# Nanobody edits against a Nocardia DUF4254 protein

A tryptophan projects from a helix of the target, a DUF4254 domain-containing protein from Nocardia, into the site covered by a 113-residue nanobody. All structures and binding effects described here come from computational prediction, with no laboratory measurement behind them.

Target sequence: MIAIGPTADLPSKYQLLHACRGSVPAGHPLLDGAHRLAVLHARRWSSDRDGVDVVDQARTLLIAELDRWVTGRFPPAHGAASIHTETLGAVIDRLAYYTAAAEAAPNAAELRCLWRKLGELAVAYSDLAAEVRRGVRRLPGCS

Starting nanobody: QVQLQESGGGLVQAGGSLRLSCAASGNTSIINIMGWYRQAPGKEREFVAAINRRGTTAYADSVKGRFTISRDNAKNTVYLQMNSLKPEDTAVYYCASLGGDYWGQGTQVTVSS

Here is the predicted structure of the unmutated complex.
């Protein structure tokens, strides 16, 4: 499936967090991707070693798919952008992980830690998205 | 769209109790994981308590054993029961969603000595 986004813009951190929590997004590639990543993270916890490898391969391909959409829609400005160590797809993957983990956390220490980390990461997403939208940062290539 | 409305704040003597409520309207899935923060004058906003989908609760060390967070899913409401209140608990208390995208307007709690 080719992700073609007619909406033109990057989703808000709220939209992404909502998609991670199991809402069915209306066709935005990054929201659909966030939901699919959250499902993969949940599957990962119930998997053996071979199943973990399959899930991680699927996540890697999905992250790359999201990053291709971002680069195609928001190409970085030449010479004005710095190279970023983390892509939007990678940040969305981490949002999906922390959301799923916080919702399922079995104890107070984990919940408190994940709650704080997720809040910090959501702000970091908003900052990175603003820079990508303006072409201020050059995203790293695939590896 | 989610709206969060706090209530239950007020003036209370040290050692007393208050119960805060946070009613959510709109997309009710957000109440599956909610928390409370507080901000005293001249201080940063600090975490107080959280509750998740499983009913797991977490508390700041400063309130552990005195405060209890709970949820009523039928009413889409999260509560903070505050017992053995101390003057240092004086603050504006906010309910918030996971990730901090939605905040209530805040409710003032003042604990007199």
């Amino acid at each position: 499936m080719i992700a073609i986004g007619p909406t033109a813009d990057l989703p808000s951190k709220y939209q992404l967090l909502h998609a991670c929590r199991g809402s069915v997004p209306a066709g935005h590639p990054l929201l659909d991707g966030a939901h699919r990543l959250a499902v993969l993270h949940a599957r990962r916890w119930s998997s053996d070693r071979d199943g973990v490898d399959v899930v991680d391969q699927a996540r890697t391909l999905l992250i790359a798919e999201l990053d291709r959409w971002v680069t195609g829609r928001f190409p970085p400005a030449h010479g004005a952008a710095s190279i970023h160590t983390e892509t939007l797809g990678a940040v969305i993957d981490r949002l999906a992980y922390y959301t799923a983990a916080a919702e399922a956390a079995p104890n107070a220490a984990e919940l408190r830690c994940l709650w704080r980390k997720l809040g910090e990461l959501a702000v970091a997403y908003s900052d990175l998205a603003a820079e990508v939208r303006r072409g201020v940062r050059r995203l790293p290539g695939c590896s | 769209q989610v709206q969060l409305q706090e209530s239950g704040g007020g003036l209370v003597q040290a050692g007393g109790s208050l119960r805060l409520s946070c009613a959510a309207s709109g997309n009710t899935s957000i109440i599956n994981i909610m928390g409370w923060y507080r901000q005293a004058p001249g201080k940063e906003r600090e975490f107080v308590a959280a509750i998740n989908r499983r009913g797991t609760t977490a508390y700041a060390d400063s309130v552990k054993g005195r405060f209890t967070i709970s949820r009523d899913n039928a009413k889409n409401t999260v509560y903070l029961q505050m017992n053995s209140l101390k003057p240092e608990d004086t603050a504006v208390y906010y309910c918030a969603s996971l990730g901090g995208d939605y905040w209530g307007q805040g409710t003032q709690v003042t604990v007199s000595s």

Residues are numbered sequentially along each chain, without an antibody numbering scheme. The tryptophan, target W115, initially meets binder I33, Y37, F47, A50 and L98. The binder's CDR2 follows the target from A102 through a short loop to R112, while CDR3 reaches target Y14 and L17.

## R54K and A58I

With R54K and A58I in place, the target is predicted to be engaged less well than by the starting design. In CDR2, R54 hydrogen-bonds to the backbone of target A104, and A58 fits against target A108, L111 and R112. Lysine may lose that bond, or isoleucine may crowd the helix, but the variant has no reliable placement to distinguish these possibilities.

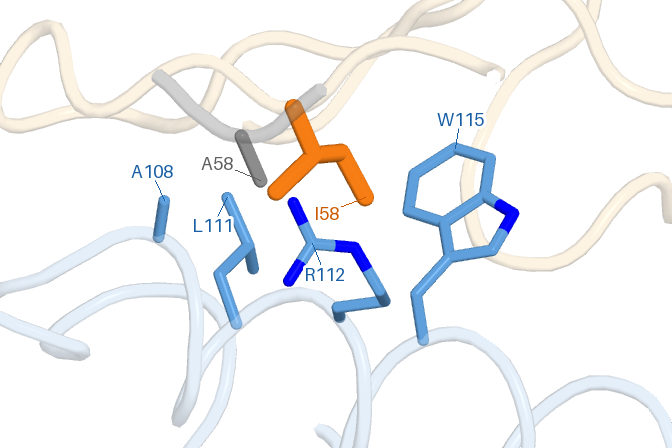
A58I beside target A108, L111, R112 and W115, with the old side chain gray, the new one orange and target residues blue. The close-ups each come from a single predicted structure, whose polar contacts are dashed; the text counts only contacts that most of the models share.

## M34Q, A50S and Y59G

The binder bearing M34Q, A50S and Y59G falls far below the starting design in predicted binding. M34 in CDR1 only grazes target W115, A50 in CDR2 rests on it, and the backbone of Y59 hydrogen-bonds to target R112. The variant's position is uncertain. Added polarity near the tryptophan and a more flexible backbone are both plausible costs.

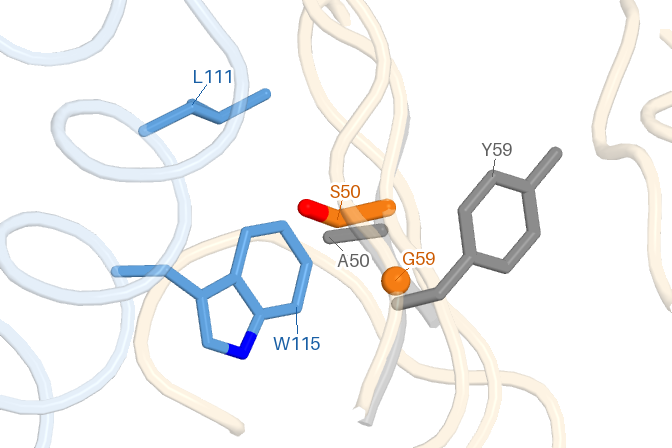
A50S and Y59G with target L111 and W115.

## R54E and G99E

R54E with G99E is a large predicted regression from the starting design. Glutamate cannot donate the hydrogen bond that R54 gives to target A104, and it brings negative charge near target E103. G99 in CDR3, which just brushes target L17, also gains bulk and charge. Without a dependable binding arrangement, either edit could be responsible.

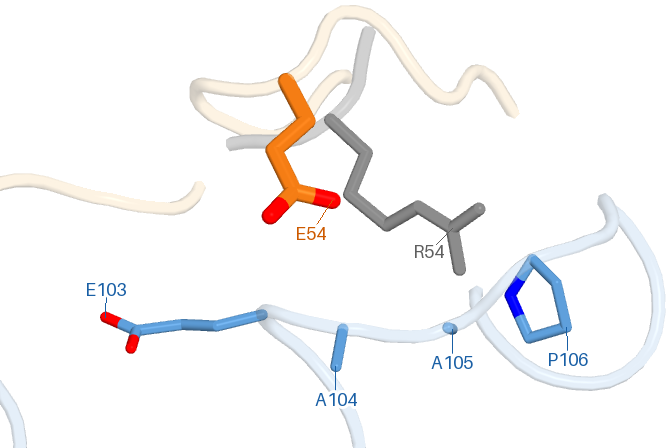
R54E overlaid on the earlier design's pose, near target E103, A104, A105 and P106.

## N27L and L98F

By the model's reckoning, the N27L and L98F variant binds far more weakly than the starting design. N27 in CDR1 makes only marginal contact with target H18, whereas L98 in CDR3 lies against target W115 and L118. The rigid phenylalanine ring may be too large there, although no credible complex emerges to show it.

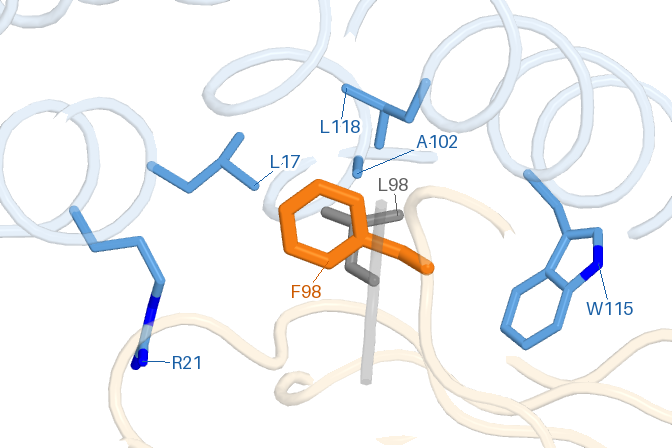
L98F among target L17, R21, A102, W115 and L118.

## N27S and D101N

With N27S and D101N, predicted engagement improves on the starting design. S27 has no persistent target contact. In CDR3, D101 lay against target Y14 and L17; N101 hydrogen-bonds to target K13 and the backbone of G119, and its own backbone bonds to Y14. An amide can donate to a backbone carbonyl where a carboxylate cannot, which may explain the gain.

Other contacts shift too. Binder N32 gains target R21, binder A96 gains W115, and binder L98 moves from W115 to L17. Binder R54 leaves target P106, and binder D61 loses its salt bridge to R112. Both edits carry forward.

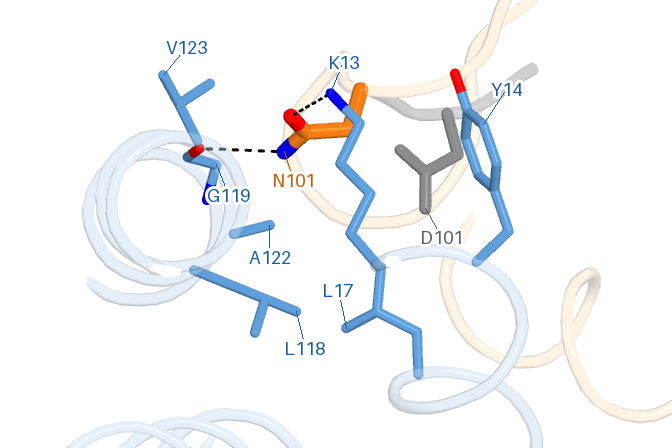
D101N with target K13, Y14, L17, G119 and neighboring residues.

## S29L, T56Y and G99V

The binder bearing S29L, T56Y and G99V is predicted to underperform the best design so far by a wide margin. T56 in CDR2 hydrogen-bonds to the backbone of target A105 and fits against N107 and L111, an arrangement that the much longer tyrosine is unlikely to reproduce. Binder S29 and G99 only skim the target. No convincing complex is obtained, so the effects cannot be separated.

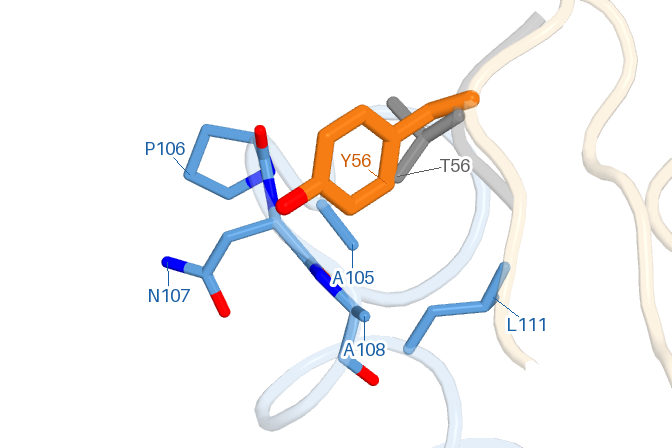
T56Y superimposed on the earlier pose, beside target A105, P106, N107, A108 and L111.

## S27H and G99Q

S27H with G99Q marks a steep predicted decline from the best design so far, and the binder's placement is unresolved. S27 has no lasting contact to lose, and G99 lies just within reach of target W115 and G119. A side chain at 99 may lack room or distort CDR3, but the contacts alone do not explain the loss.

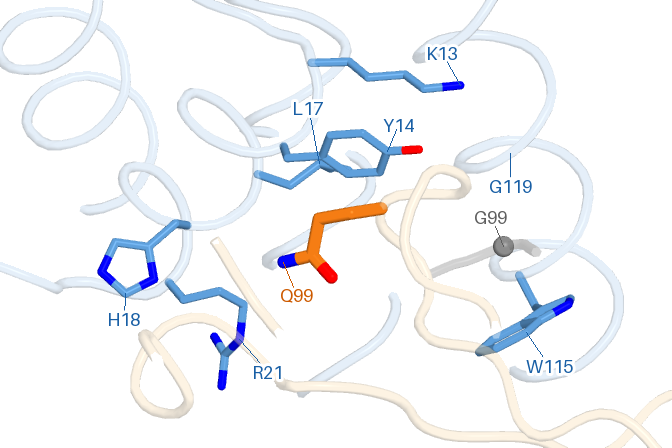
G99Q laid onto the earlier pose, with target L17, W115, G119 and nearby residues.

## N52I and T56M

The model rates the N52I and T56M variant a much weaker binder than the best design so far. In CDR2, N52 hydrogen-bonds to the backbone of target A102 and A105, and T56 also bonds to A105. Neither replacement offers an equivalent donor. Leaving the target backbone without these partners probably contributes, though the new complex is too uncertain to inspect.

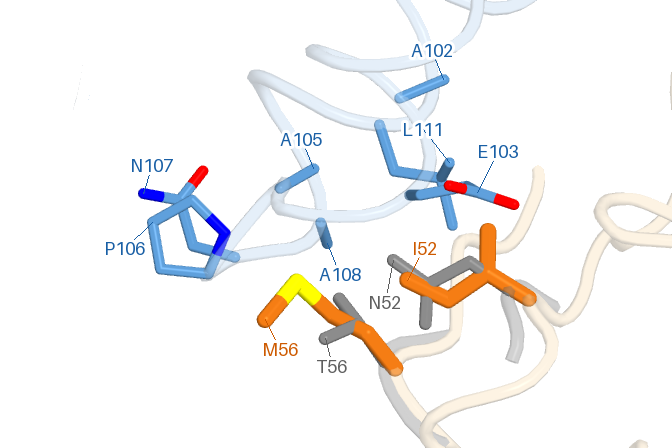
N52I and T56M overlaid on the earlier pose, near target A102, E103, A105 and L111.

## I33V, R53P and L98A

With I33V, R53P and L98A, the target is predicted to be engaged better than by the best design so far. V33 in CDR1 keeps the contacts of isoleucine with target A102, E103 and W115, and A98 still touches target L17. R53 in CDR2, originally salt-bridged to target E103, by now only grazes R21; P53 rests against E103. Smaller side chains and a stiffer loop may improve the fit, with no edit individually credited. All three are kept.

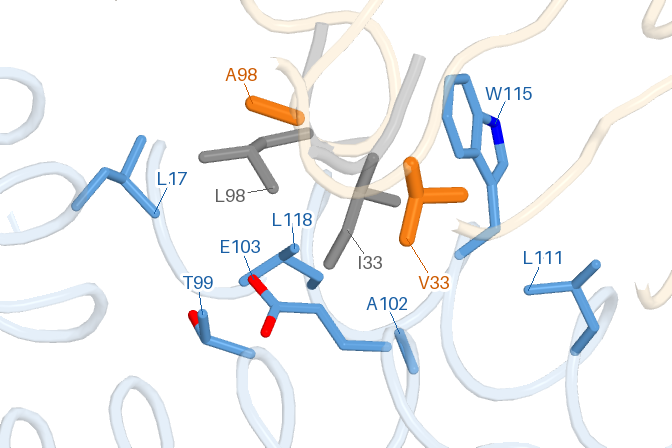
I33V and L98A with target L17, A102, E103, W115 and surrounding residues.

## A50G and T56L

The binder bearing A50G and T56L performs far worse in prediction than the best design so far, with no settled position on the target. Glycine removes the methyl group that touches target L111. Leucine removes the hydroxyl of T56, the likely donor to target A105, and adds bulk beside the loop.

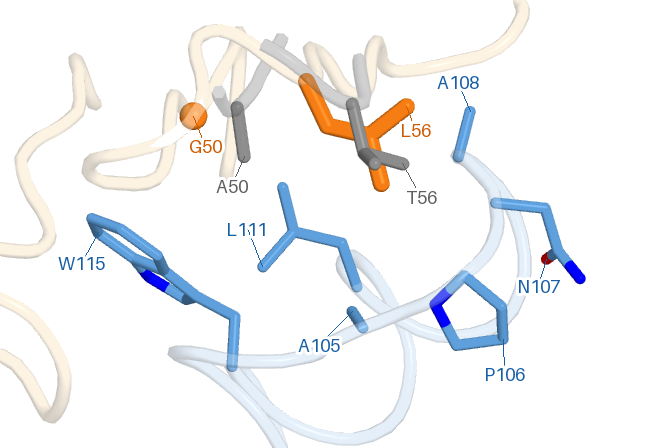
T56L and A50G beside the target's A105–A108 segment, L111 and W115.

## I31E, A50Y and N52Y

I31E, A50Y and N52Y together produce a severe predicted regression from the best design so far. I31 in CDR1 scarcely meets target R21, but A50 and N52 both touch target L111. Two aromatic rings may overfill this space, and the amide that bonds to the backbone of target A102, E103 and A105 is gone. No trustworthy arrangement is available to confirm this.

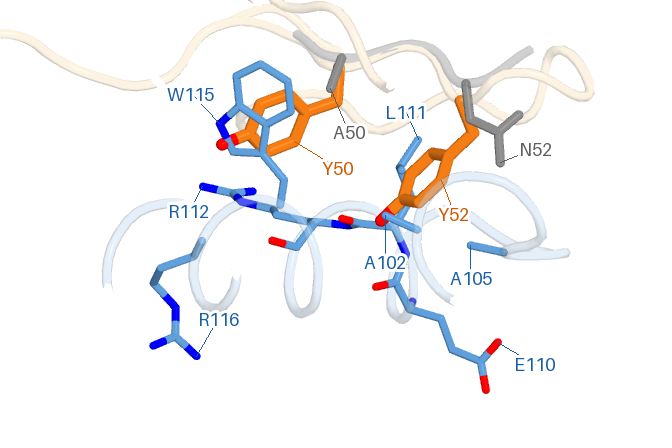
N52Y and A50Y placed on the earlier pose, near target A102, A105, L111, R112 and W115.

## G35Y, T56Q and A58M

By the model's estimate, the G35Y, T56Q and A58M variant binds far less well than the best design so far. Binder G35 sits at the edge of target W115, T56 nestles against the A105–N107 loop, and A58 meets target A108 and R112. Every replacement is larger, so crowding is plausible even though glutamine can hydrogen-bond. The variant's orientation remains undetermined.

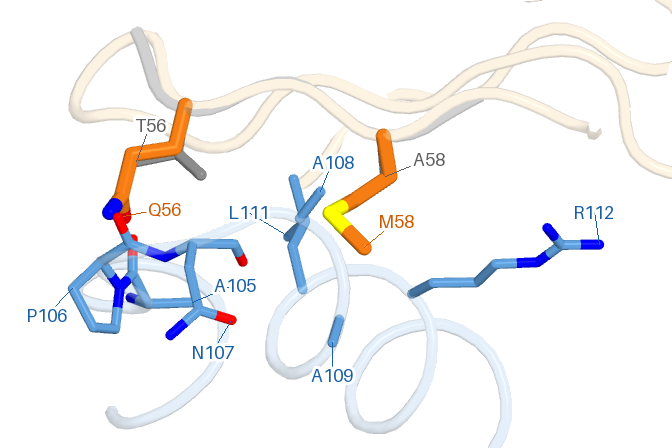
T56Q and A58M superimposed on the earlier pose, along target A105–A109, L111 and R112.

## N32Q and G99M

With N32Q and G99M, predicted engagement is far poorer than for the best design so far. Q32 in CDR1 still lies against target R21 and E103 but loses the hydrogen bond that N32 makes to E103. M99 touches target L17, whereas glycine skimmed W115, L118 and G119. The longer amide may be misaligned, and methionine may displace CDR3.

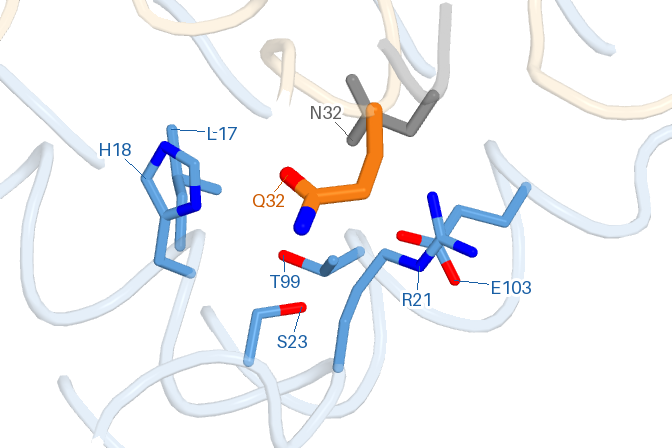
N32Q with target R21, E103 and their neighbors.

## I30V and A50L

The binder bearing I30V and A50L is predicted to outperform the best design so far. Position 30 in CDR1 remains in faint contact with target R21. A50 reached only target L111, whereas L50 spans L111, R112 and W115. Filling this largely nonpolar space is the likelier source of the gain, although A50L is not tested alone. Both edits are retained.

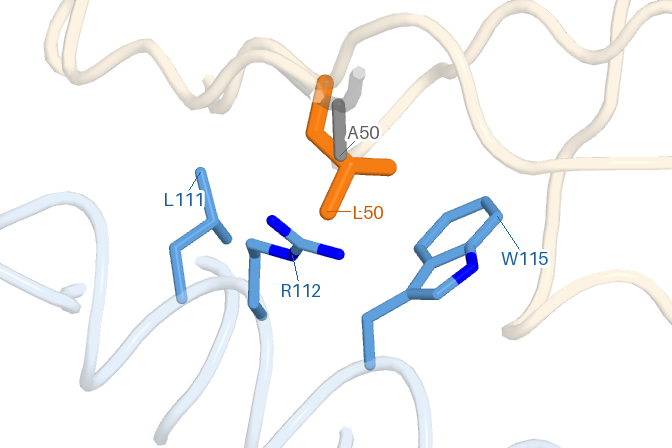
A50L against target L111, R112 and W115.

## R54T and N101S

R54T with N101S is a predicted step down from the best design so far. R54 rests on target A104, while T54 merely brushes E103 and A105. S101 loses the hydrogen bonds of N101 to target K13 and the G119 backbone. Both replacements appear too short to preserve the contacts, and neither is adopted.

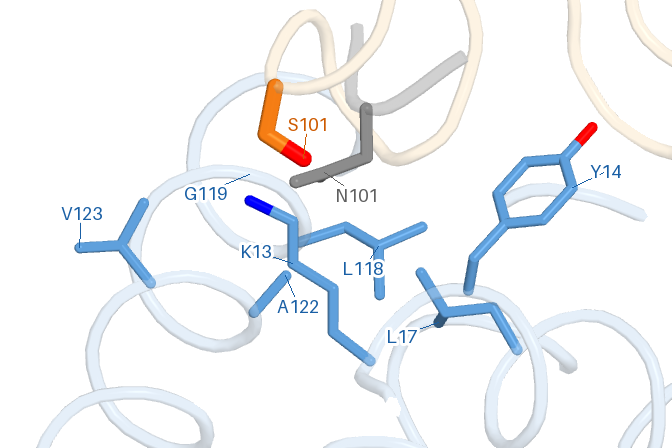
N101S with target K13, Y14, L17, G119 and adjacent residues.

## What the predictions favor

The best design overall carries N27S, I30V, I33V, A50L, R53P, L98A and D101N. Its interface is modelled with confidence, and its predicted binding is far better than that of the starting nanobody.

Final sequence: QVQLQESGGGLVQAGGSLRLSCAASGSTSVINVMGWYRQAPGKEREFVALINPRGTTAYADSVKGRFTISRDNAKNTVYLQMNSLKPEDTAVYYCASAGGNYWGQGTQVTVSS

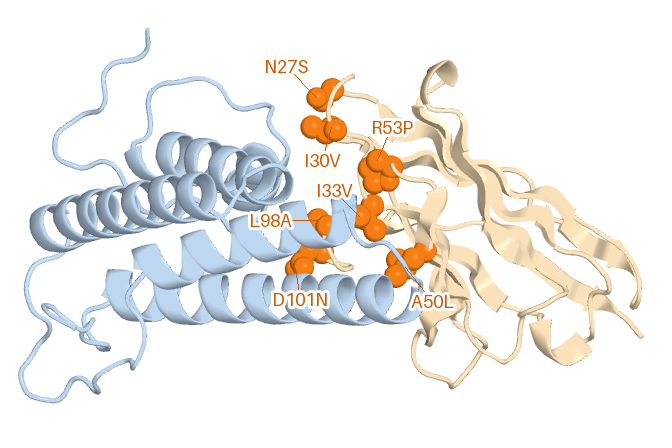
The final complex, with the target pale blue, the binder pale orange and side chains that differ from the start as orange spheres.

The predictions favor a close, nonpolar fit around target L111 and W115, supplied by binder V33, L50 and A96, with binder Y37 also hydrogen-bonding to W115. Compact side chains suit binder positions 53, 58 and 98: proline against target E103, alanine against A108 and R112, and alanine against L17.

Around this center, the modelled interface relies on polar groups of the right length. Binder N52 and T56 bond to the backbone of the target's A102–A105 stretch, binder N32 bonds to E103, and binder N101 links K13 with G119. The starting salt bridges appear dispensable.

The predictions argue against replacing binder N52, R54 or T56, enlarging A58, or adding a side chain at G99. Variants with glycine, serine or tyrosine at 50, or phenylalanine at 98, also fare poorly. Because every variant combines edits, these preferences are inferences, best supported at 56 and 99, where chemically varied replacements all accompany large predicted losses.